Side-chain substitutions in a nanobody directed at an ABM domain-containing protein

The target is an ABM domain-containing protein, of which the chain studied here may be a single domain. Its site comprises one face of a helix, the neighbouring strand and an extended N-terminal segment. The binder is a 121-residue nanobody (VHH). All structures and binding outcomes below are computed predictions, not experimental measurements.

Target sequence: MSDIAPATLPEPPYYVVVFSALITKGCEDYDERAAHMLELAFEQPGFLGIDSALSGSGLGITVSYWRDDASIRAWRDQAEHAVTRAEGRERWYEKFVVHVARVERSYSYTRPARS

Starting binder sequence: QLQLVESGGGLVQAGGSMRLSCAASGTFRIIAAGWHRQAPGKQRELVARIGKRGANYDDSVKGRFTISRDNTKNTVYLQMNSLKVEDTAVYYCAALGYDKDAPEFAAFNYWGQGTQVTVSS

Predicted structure:
């Protein structure tokens, strides 16, 4: 049985990008474009991991993790990503917020095996 | 439910070959994947990964192991040749993927349950 898990990350410090967006109803090509962007991000220098969650209300939250701020800026400026971000403002998002932060501390918990 | 199903492990003599498979079931689509291994008393280590730009390997397996993927079968493979006793470990498939039928896109990190590979001398 497969185990879904939050992204596995090194010890802090590292950086996080939180993208919170209300997605426009009826966007037929969103999944394909989002998957392609994740393929590109996965290959970017400094990419550490990603977690994403969607709600039925159309609110999506994507959290990506990066080694340093320079890596985040390079990803923002990557040519294909920049074009896709501009297209998103036109077609996919009603509104969004981006937070960039440095992670100073983290902890994790894994439930012990069932008794 | 979405699953990564590992198969192909077992017992093999040194110098032999073995192929591990990791199939995503249901509507799960693999974006990127890799194989890790953990020998008794050791930390889990990356063995091979495959992404858009190709494959990468740990130095200890270069030239002996090959990672590949078949998108039509939604499956990732690890071909292991010239096996050595020190390759003995539990091998885990790991993937970043999404459910293609979900009403909204989300990508998740998944791990298989592991498959034992034992190389005997």
């Amino acid at each position: 049985m497969s185990d879904i898990a939050p992204a596995t990350l090194p010890e802090p410090p590292y950086y996080v990008v939180v993208f919170s967006a209300l997605i426009t109803k009826g966007c037929e090509d969103y999944d394909e474009r989002a998957a392609h962007m994740l393929e590109l991000a996965f290959e970017q220098p400094g990419f550490l991991g990603i977690d994403s969650a969607l709600s039925g209300s159309g609110l999506g939250i994507t959290v990506s993790y990066w080694r340093d701020d320079a890596s985040i800026r390079a990803w923002r400026d990557q040519a294909e990503h920049a074009v896709t971000r501009a297209e998103g403002r036109e077609r996919w998002y009603e509104k969004f917020v981006v937070h960039v932060a440095r992670v100073e501390r983290s902890y994790s918990y894994t439930r012990p095996a069932r008794s | 439910q979405l699953q990564l199903v590992e198969s192909g492990g077992g017992l093999v003599q040194a110098g032999g070959s073995m192929r591990l498979s990791c199939a995503a079931s249901g509507t799960f689509r693999i974006i990127a994947a890799g194989w890790h291994r953990q020998a008794p008393g050791k930390q889990r280590e990356l063995v091979a990964r495959i992404g858009k730009r190709g494959a990468n390997y740990d130095d200890s397996v270069k030239g002996r192991f090959t990672i590949s993927r078949d998108n039509t079968k939604n499956t990732v493979y690890l071909q292991m040749n010239s096996l050595k006793v020190e390759d003995t470990a539990v091998y885990y498939c790991a993937a970043l993927g999404y459910d293609k039928d979900a009403p909204e896109f989300a990508a998740f990190n998944y791990w298989g349950q592991g498959t034992q590979v034992t190389v005997s001398s």

Numbering is sequential along each chain and follows no antibody scheme. In the starting model, the binder's first two complementarity-determining loops, CDR1 and CDR2, meet the target helix at Leu38, Glu39, Phe42 and Glu43. CDR3 reaches both the helix and the target strand from Ile50 to Leu54, and joins framework residues along the target's N-terminus. Each step makes one or two substitutions in the parent sequence, meaning the best binder design up to that point, and is judged against it.

Step 1. The substitution p.Arg49Met replaces a CDR2 arginine that rests against target Phe42. Binding with p.Arg49Met is predicted to hold, and the parent sequence stays unchanged. Methionine lies against the same ring, although binder Gln113 loses a hydrogen bond to target Asp3. A long, flexible side chain apparently serves here even without a charge.

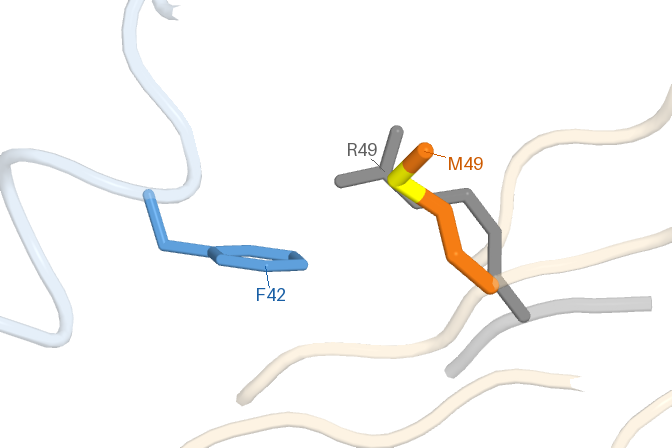
The p.Arg49Met substitution beside target Phe42, with the old side chain in gray, the new one in orange and the target in blue. Only one of the repeated predictions is pictured each time, with dashes for its possible hydrogen bonds; the text counts only contacts that most of the models share.

Step 2. In p.Ala106Asp/p.Phe108Tyr, both changes fall in CDR3, where the alanine grazes target Ser52, Ala53 and Leu54 and the phenylalanine contacts target Ile4. Incorporating the pair is expected to leave affinity about the same, and neither is kept. Asp106 forms a hydrogen bond to the backbone of target Leu54, Tyr108 preserves the Ile4 contact, and binder Lys52 reaches target Glu39. These added contacts bring no evident net benefit.

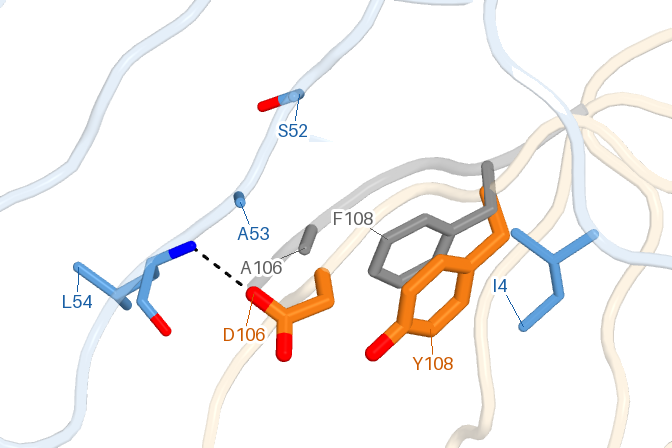
The p.Ala106Asp/p.Phe108Tyr pair with target Ile4, Ser52, Ala53 and Leu54.

Step 3. The pair p.Gly54Lys/p.Ala106Asp alters a CDR2 glycine with no stable target contact, together with the alanine that skims the strand. Its predicted status is one of improved affinity, and the variant becomes the parent sequence. Lys54 lies against target Glu43 and makes a backbone hydrogen bond to it, while binder Arg53 gives up its packing there. Asp106 contacts target Ala53 and bonds to the Leu54 backbone, and binder Phe108 also reaches Ala53. Lysine plausibly suits this acidic end of the helix, but neither substitution is tested alone.

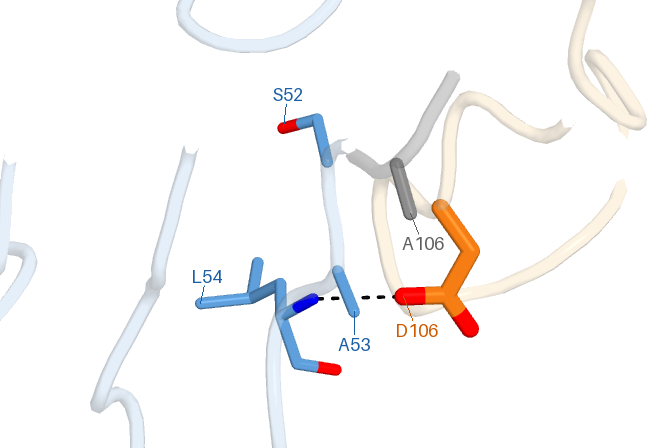
The p.Ala106Asp substitution beside target Ser52, Ala53 and Leu54.

Step 4. The substitution p.Leu96Trp enlarges a CDR3 residue that contacts target Ile50. If the binder is given p.Leu96Trp, it is predicted to bind worse, so leucine stays. Tryptophan touches target Leu38, Phe42, Ile50 and Ser52 and hydrogen-bonds to the Ile50 backbone. However, binder Tyr98 and Phe105 both lose target Ala35, and Phe105 also loses target Tyr30. The bulky indole may win its contacts by displacing the rest of the loop from the helix.

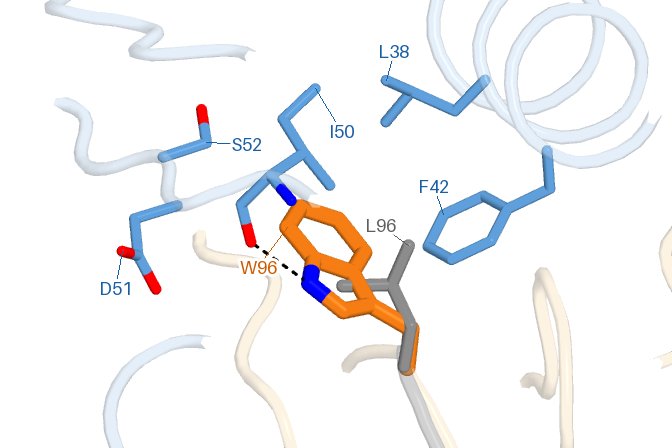
The p.Leu96Trp substitution among target Leu38, Phe42, Ile50, Asp51 and Ser52.

Step 5. In p.Ala102His/p.Asp106Ala, the alanine being replaced brushes target Asp31, while the aspartate contacts target Ala53 and bonds to the Leu54 backbone. Carrying both substitutions, the binder is modelled to bind worse than the parent sequence, which is retained. Neither new residue holds a steady contact. Binder Ala107 also loses its main-chain hydrogen bond with target Ser52, and binder Phe108 leaves target Ala53. A looser grip on the strand is a likely cause, though the histidine may contribute.

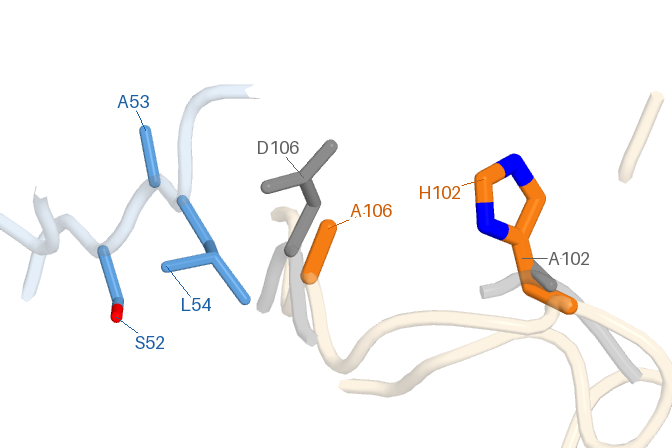
The p.Ala102His/p.Asp106Ala pair with target Ser52, Ala53 and Leu54.

Step 6. The pair p.Lys52Arg/p.Phe108Trp replaces a lysine that makes a backbone hydrogen bond to target Glu43 and a phenylalanine that touches target Ile4 and Ala53. It seems from the prediction that this variant binds less strongly than the parent sequence, and it is set aside. Arg52 keeps the bond and adds a salt bridge to target Glu39, whereas Trp108 retains only Ile4. Tryptophan may fit poorly beside the strand, but the two effects cannot be separated.

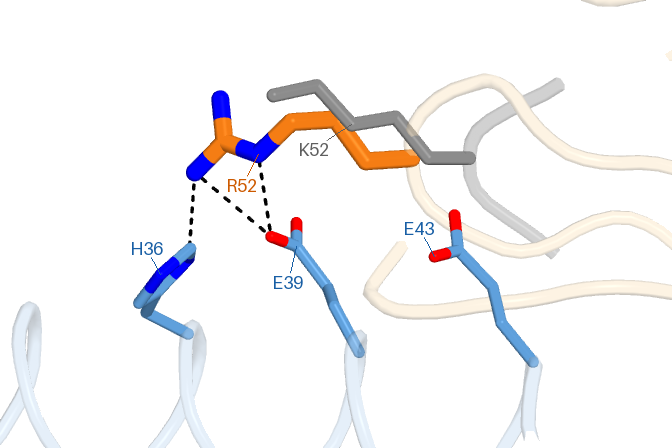
The p.Lys52Arg substitution near target His36, Glu39 and Glu43.

Step 7. The substitution p.Arg49Trp removes an arginine that, in the current parent sequence, contacts target Phe42 and hydrogen-bonds to the backbone of target Phe47. Binding with p.Arg49Trp is predicted to worsen, and arginine stays. Tryptophan still meets Phe42 but lacks the hydrogen bond, and binder Phe108 loses target Ala53. Since methionine is tolerated in step 1, the ring's rigid bulk may matter more than the missing charge.

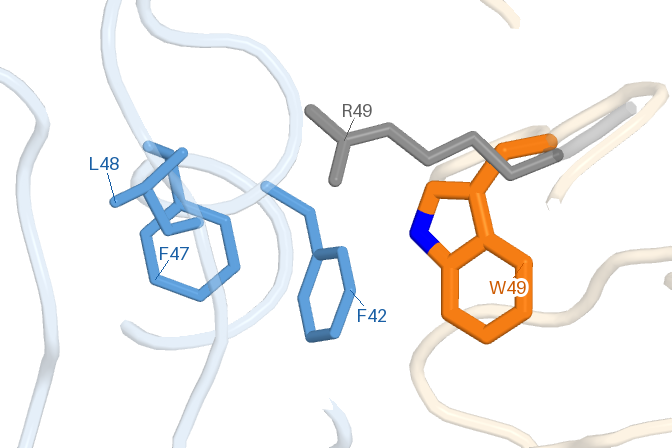
The p.Arg49Trp substitution beside target Phe42, Phe47 and Leu48.

Step 8. In p.Ile50Thr/p.Phe105Leu, the binder's isoleucine has only marginal contact with target Phe42, while its phenylalanine spreads across target Tyr30, Asp31, Ala34, Ala35 and Leu38. Incorporating the pair is expected to reduce affinity sharply, and it is rejected. The variant cannot be placed reliably on the target, so its contacts are unknown. Leucine may cover too little of the helix, or threonine may unsettle CDR2.

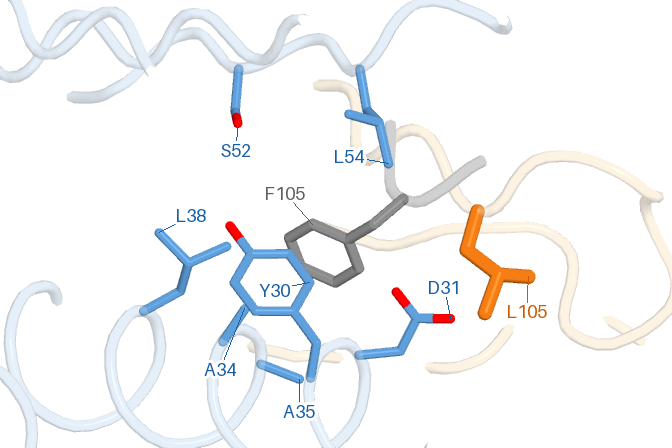
The site of p.Phe105Leu with target Tyr30, Asp31, Ala34, Ala35 and Leu38.

Step 9. The pair p.Arg49Tyr/p.Tyr98Arg changes the arginine that engages target Phe42 and Phe47 and a CDR3 tyrosine lying on target Ala35. Its computed status is one of greatly diminished affinity, and the parent sequence stands. Again, no trustworthy bound arrangement emerges. A poor fit for a ring at binder position 49 would agree with step 7, but the new charge at position 98 could also be responsible.

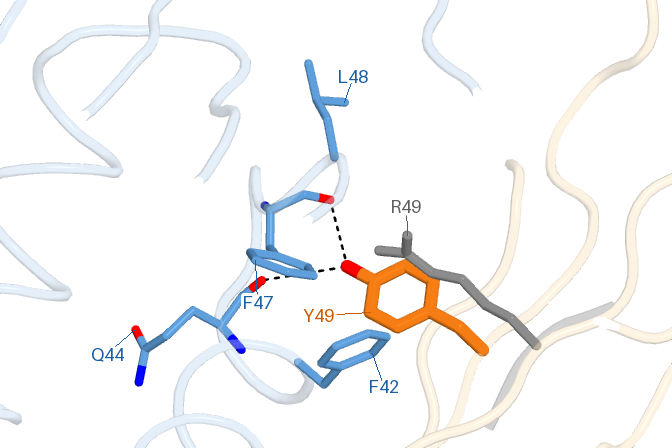
The site of p.Arg49Tyr with target Phe42, Gln44, Phe47 and Leu48.

Step 10. The substitution p.Leu96Phe returns to the leucine that contacts target Ile50. If the binder is given p.Leu96Phe, it is predicted to bind better, and this variant becomes the parent sequence. Phe96 spans target Leu38, Phe42 and Ile50, bridging helix and strand. Elsewhere, binder Gln43 gains a hydrogen bond to target Glu11, while binder Phe105 and Phe108 lose target Tyr30 and Ala53, respectively. A phenyl ring probably fills this hydrophobic patch better than leucine without the crowding suspected for tryptophan.

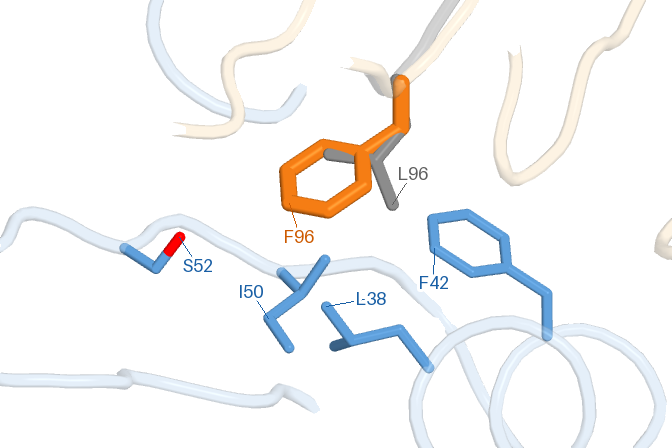
The p.Leu96Phe substitution among target Leu38, Phe42, Ile50 and Ser52.

Step 11. In p.Ala32Gly/p.Tyr98Val, the CDR1 alanine sits against target Phe42, and the tyrosine now only skims target Glu32 and Ala35. Carrying the pair, the binder is expected to bind much like the parent sequence, which is kept. Gly32 scarcely reaches Phe42, and Val98 has no persistent contact, while binder Asn56 gains a hydrogen bond to the target Glu43 backbone. Neither original side chain appears essential in this setting.

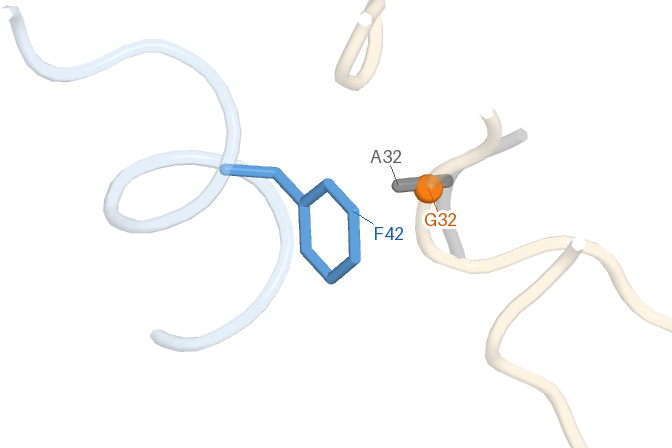
The p.Ala32Gly substitution beside target Phe42.

Step 12. The pair p.Ala107Pro/p.Phe108Gln alters adjacent CDR3 residues, the first making a backbone hydrogen bond to target Ser52 and the second touching target Ile4. It seems from the model that this variant binds more strongly, and it becomes the parent sequence. Pro107 only brushes target Leu38 and Ser52, but Gln108 keeps the Ile4 contact and bonds to the Ser52 backbone. Binder Glu104 also settles against target Leu54. Proline may stiffen the loop while glutamine offers the strand a polar partner, although the credit belongs to the pair.

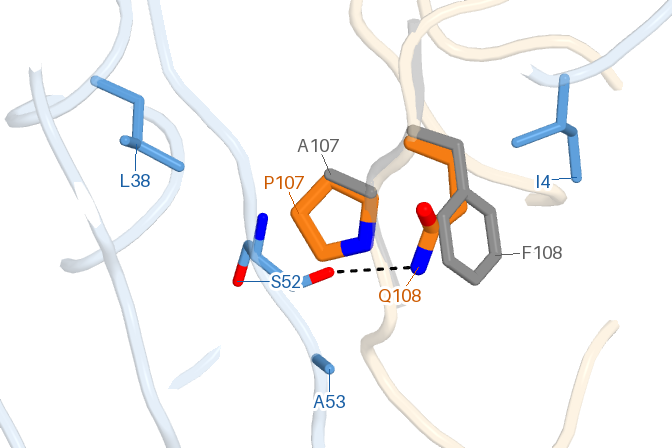
The p.Ala107Pro/p.Phe108Gln pair with target Ile4, Leu38, Ser52 and Ala53.

Step 13. In p.Arg49His/p.Phe105Ile, the arginine rests on target Phe42 and bonds to the backbones of Phe42 and Phe47, while the phenylalanine covers target Tyr30, Asp31, Ala34 and Ala35. Binding with this pair is predicted to worsen, and it is not adopted. His49 touches both target phenylalanines but bonds only to Phe42, and Ile105 retains only Asp31. Reduced coverage of the helix is a plausible cause, consistent with step 8, though neither step isolates position 105.

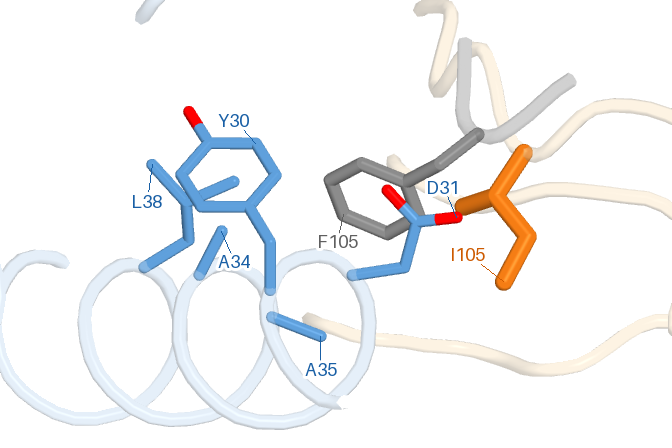
The p.Phe105Ile substitution with target Tyr30, Asp31, Ala34, Ala35 and Leu38.

Step 14. The pair p.Phe96Leu/p.Asn109Phe replaces the ring lying on target Leu38, Phe42 and Ile50, along with a CDR3 asparagine. That asparagine hydrogen-bonds to target Asp51 and the Ile50 backbone, and its main chain pairs with target Ala5. Incorporating both is expected to reduce affinity greatly, so the parent sequence remains. Leu96 keeps Leu38 and Phe42 but loses Ile50. Phe109 preserves the Ala5 pairing and touches Phe42, yet its side chain cannot form hydrogen bonds, which probably leaves polar groups on the strand unsatisfied.

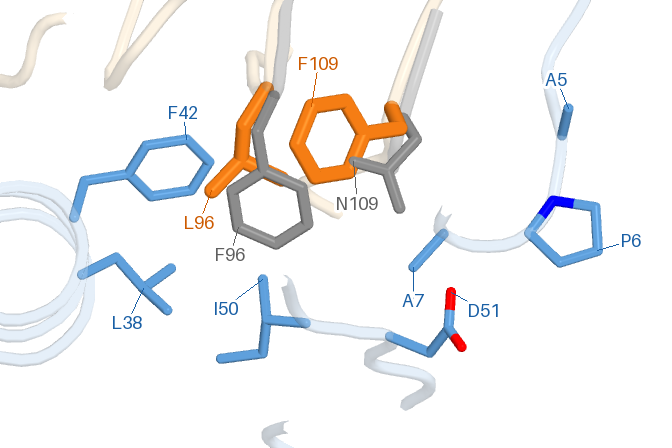
The p.Phe96Leu/p.Asn109Phe pair with target Ala5, Leu38, Phe42, Ile50 and Asp51.

Step 15. In p.Arg49Val/p.Lys54Arg, the outgoing arginine engages target Phe42 and Phe47, and the lysine engages target Glu43. The predicted status of the pair is diminished affinity versus the parent sequence, and it is dropped. Arg54 reproduces the lysine's contacts, whereas Val49 hardly reaches Phe42 and makes neither hydrogen bond to the target backbone. The short, branched valine is therefore the likelier cause.

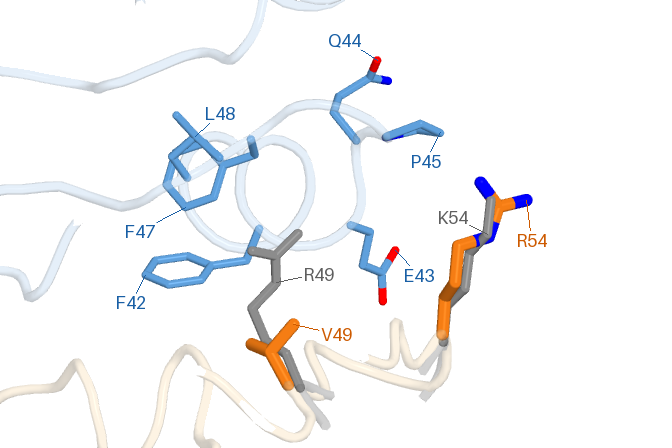
The p.Arg49Val/p.Lys54Arg pair near target Phe42, Glu43 and Phe47.

Step 16. The pair p.Arg53Asp/p.Gly97Ala changes an arginine with a backbone hydrogen bond to target Glu43 and a glycine with no regular target contact. If the binder is given both, it is predicted to bind about as well as before, and the parent sequence is unchanged. Asp53 keeps the bond while placing a like charge near Glu43. Any repulsion may be small, or offset by new contacts such as that of binder Tyr98 with target Ala35.

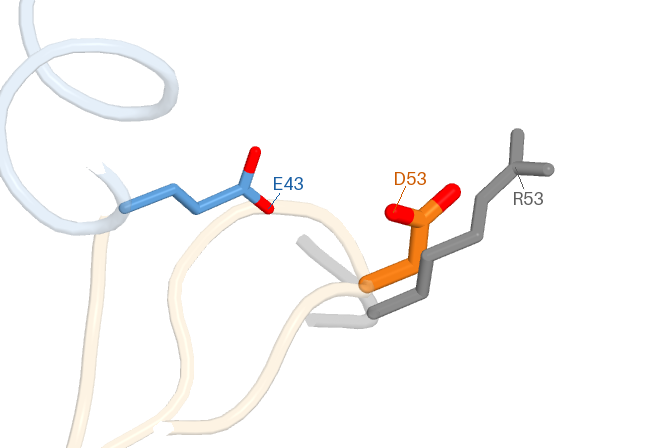
The p.Arg53Asp substitution beside target Glu43.

Step 17. The substitution p.Asn56Ala shortens a CDR2 residue in glancing contact with target Phe42 and Glu43. Carrying p.Asn56Ala, the binder is computed to bind like the parent sequence, which stays in place. Alanine makes no lasting contact and the rest of the interface is unaltered, suggesting that this peripheral side chain contributes little.

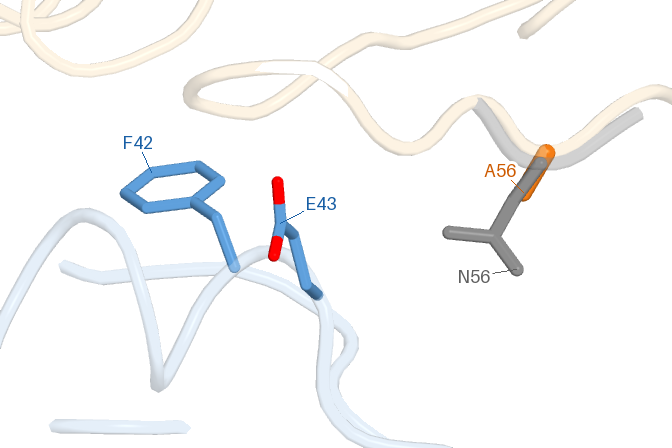
The p.Asn56Ala substitution near target Phe42 and Glu43.

Step 18. In p.Arg29Gln/p.Gly51Tyr, the CDR1 arginine forms a salt bridge with target Glu39, and the CDR2 glycine lies just within reach of target Glu43. It seems from the prediction that this variant binds far less strongly than the parent sequence, and it is discarded. Gln29 loses the salt bridge, while Tyr51 presses against target Phe42 and Glu43. Binder Ile31 leaves target Ala35 and Leu38, and binder Arg49 loses its bond to Phe42. The tyrosine may wedge the loops away from the helix, and the lost charge pair may also matter.

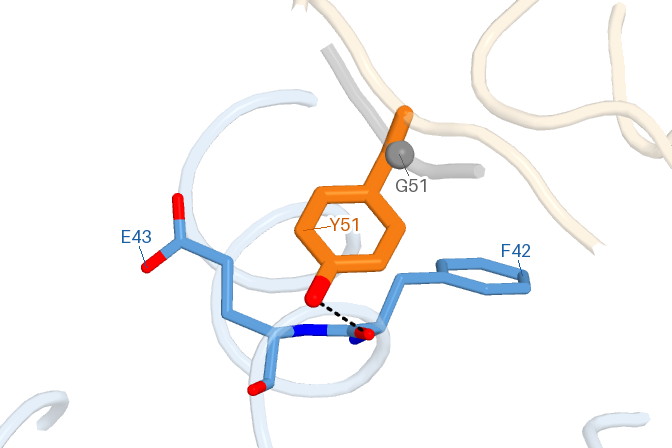
The p.Gly51Tyr substitution beside target Phe42 and Glu43.

Step 19. The substitution p.Phe96Leu, now made alone, removes the ring that spans target Leu38, Phe42 and Ile50. Binding with p.Phe96Leu is predicted to worsen, and phenylalanine stays. Leucine reaches the same residues, presumably less snugly, while binder Arg29 loses its salt bridge to target Glu39 and binder Arg49 its packing against Phe42. The decline is smaller than in step 14, implying that p.Asn109Phe adds a penalty of its own there.

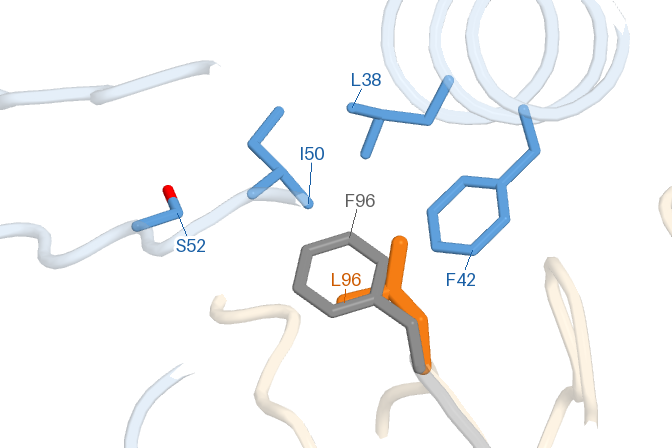
The p.Phe96Leu substitution among target Leu38, Phe42, Ile50 and Ser52.

The best design overall is the variant from step 12, which carries p.Gly54Lys/p.Leu96Phe/p.Ala106Asp/p.Ala107Pro/p.Phe108Gln. It is predicted to bind far better than the starting design, and its interface is modelled with confidence.

Final binder sequence: QLQLVESGGGLVQAGGSMRLSCAASGTFRIIAAGWHRQAPGKQRELVARIGKRKANYDDSVKGRFTISRDNTKNTVYLQMNSLKVEDTAVYYCAAFGYDKDAPEFDPQNYWGQGTQVTVSS

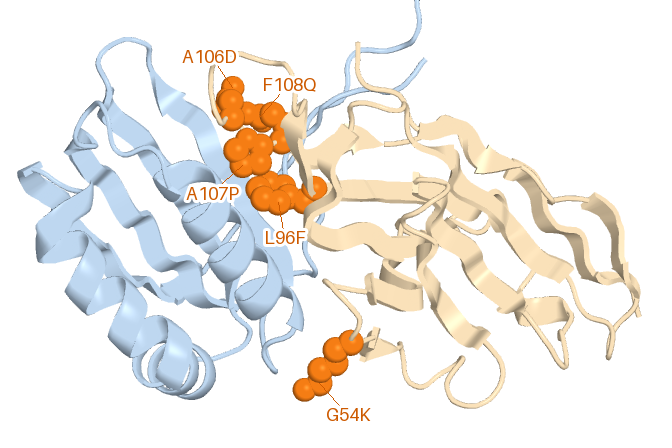
The whole final complex, with the target in pale blue, the binder in pale orange and the side chains that differ from the start as orange spheres.

Taken together, the predictions favor aromatic side chains of the right size against the target's hydrophobic surface. The clearest case is binder position 96, where phenylalanine suits target Leu38, Phe42 and Ile50 better than either leucine or tryptophan. Phenylalanine also appears preferable at binder position 105, over target Tyr30 to Ala35, although that evidence comes from paired substitutions.

Along the target strand, the predictions favor hydrogen-bonding side chains: binder Asn109, and Gln108 in combination with Pro107. Binder Asp106 has support only from pairs and is not a steady contact in the final model. Around target Glu39 to Phe47, they favor a long, flexible residue such as arginine at binder position 49 and, less certainly, binder Lys54, Arg29 and a small residue at position 51. Binder Leu4, Asn109 and Trp111 hold the target's N-terminal segment through backbone hydrogen bonds.

Binder positions 32, 53, 56, 97 and 98 tolerate the substitutions tried. The predictions disfavor tryptophan at 49 or 96, phenylalanine at 109, and the combinations that put an aliphatic residue at 105, tryptophan at 108 or tyrosine at 51. They tend to reward a larger side chain only when its neighbours can keep most of their hold on the target helix.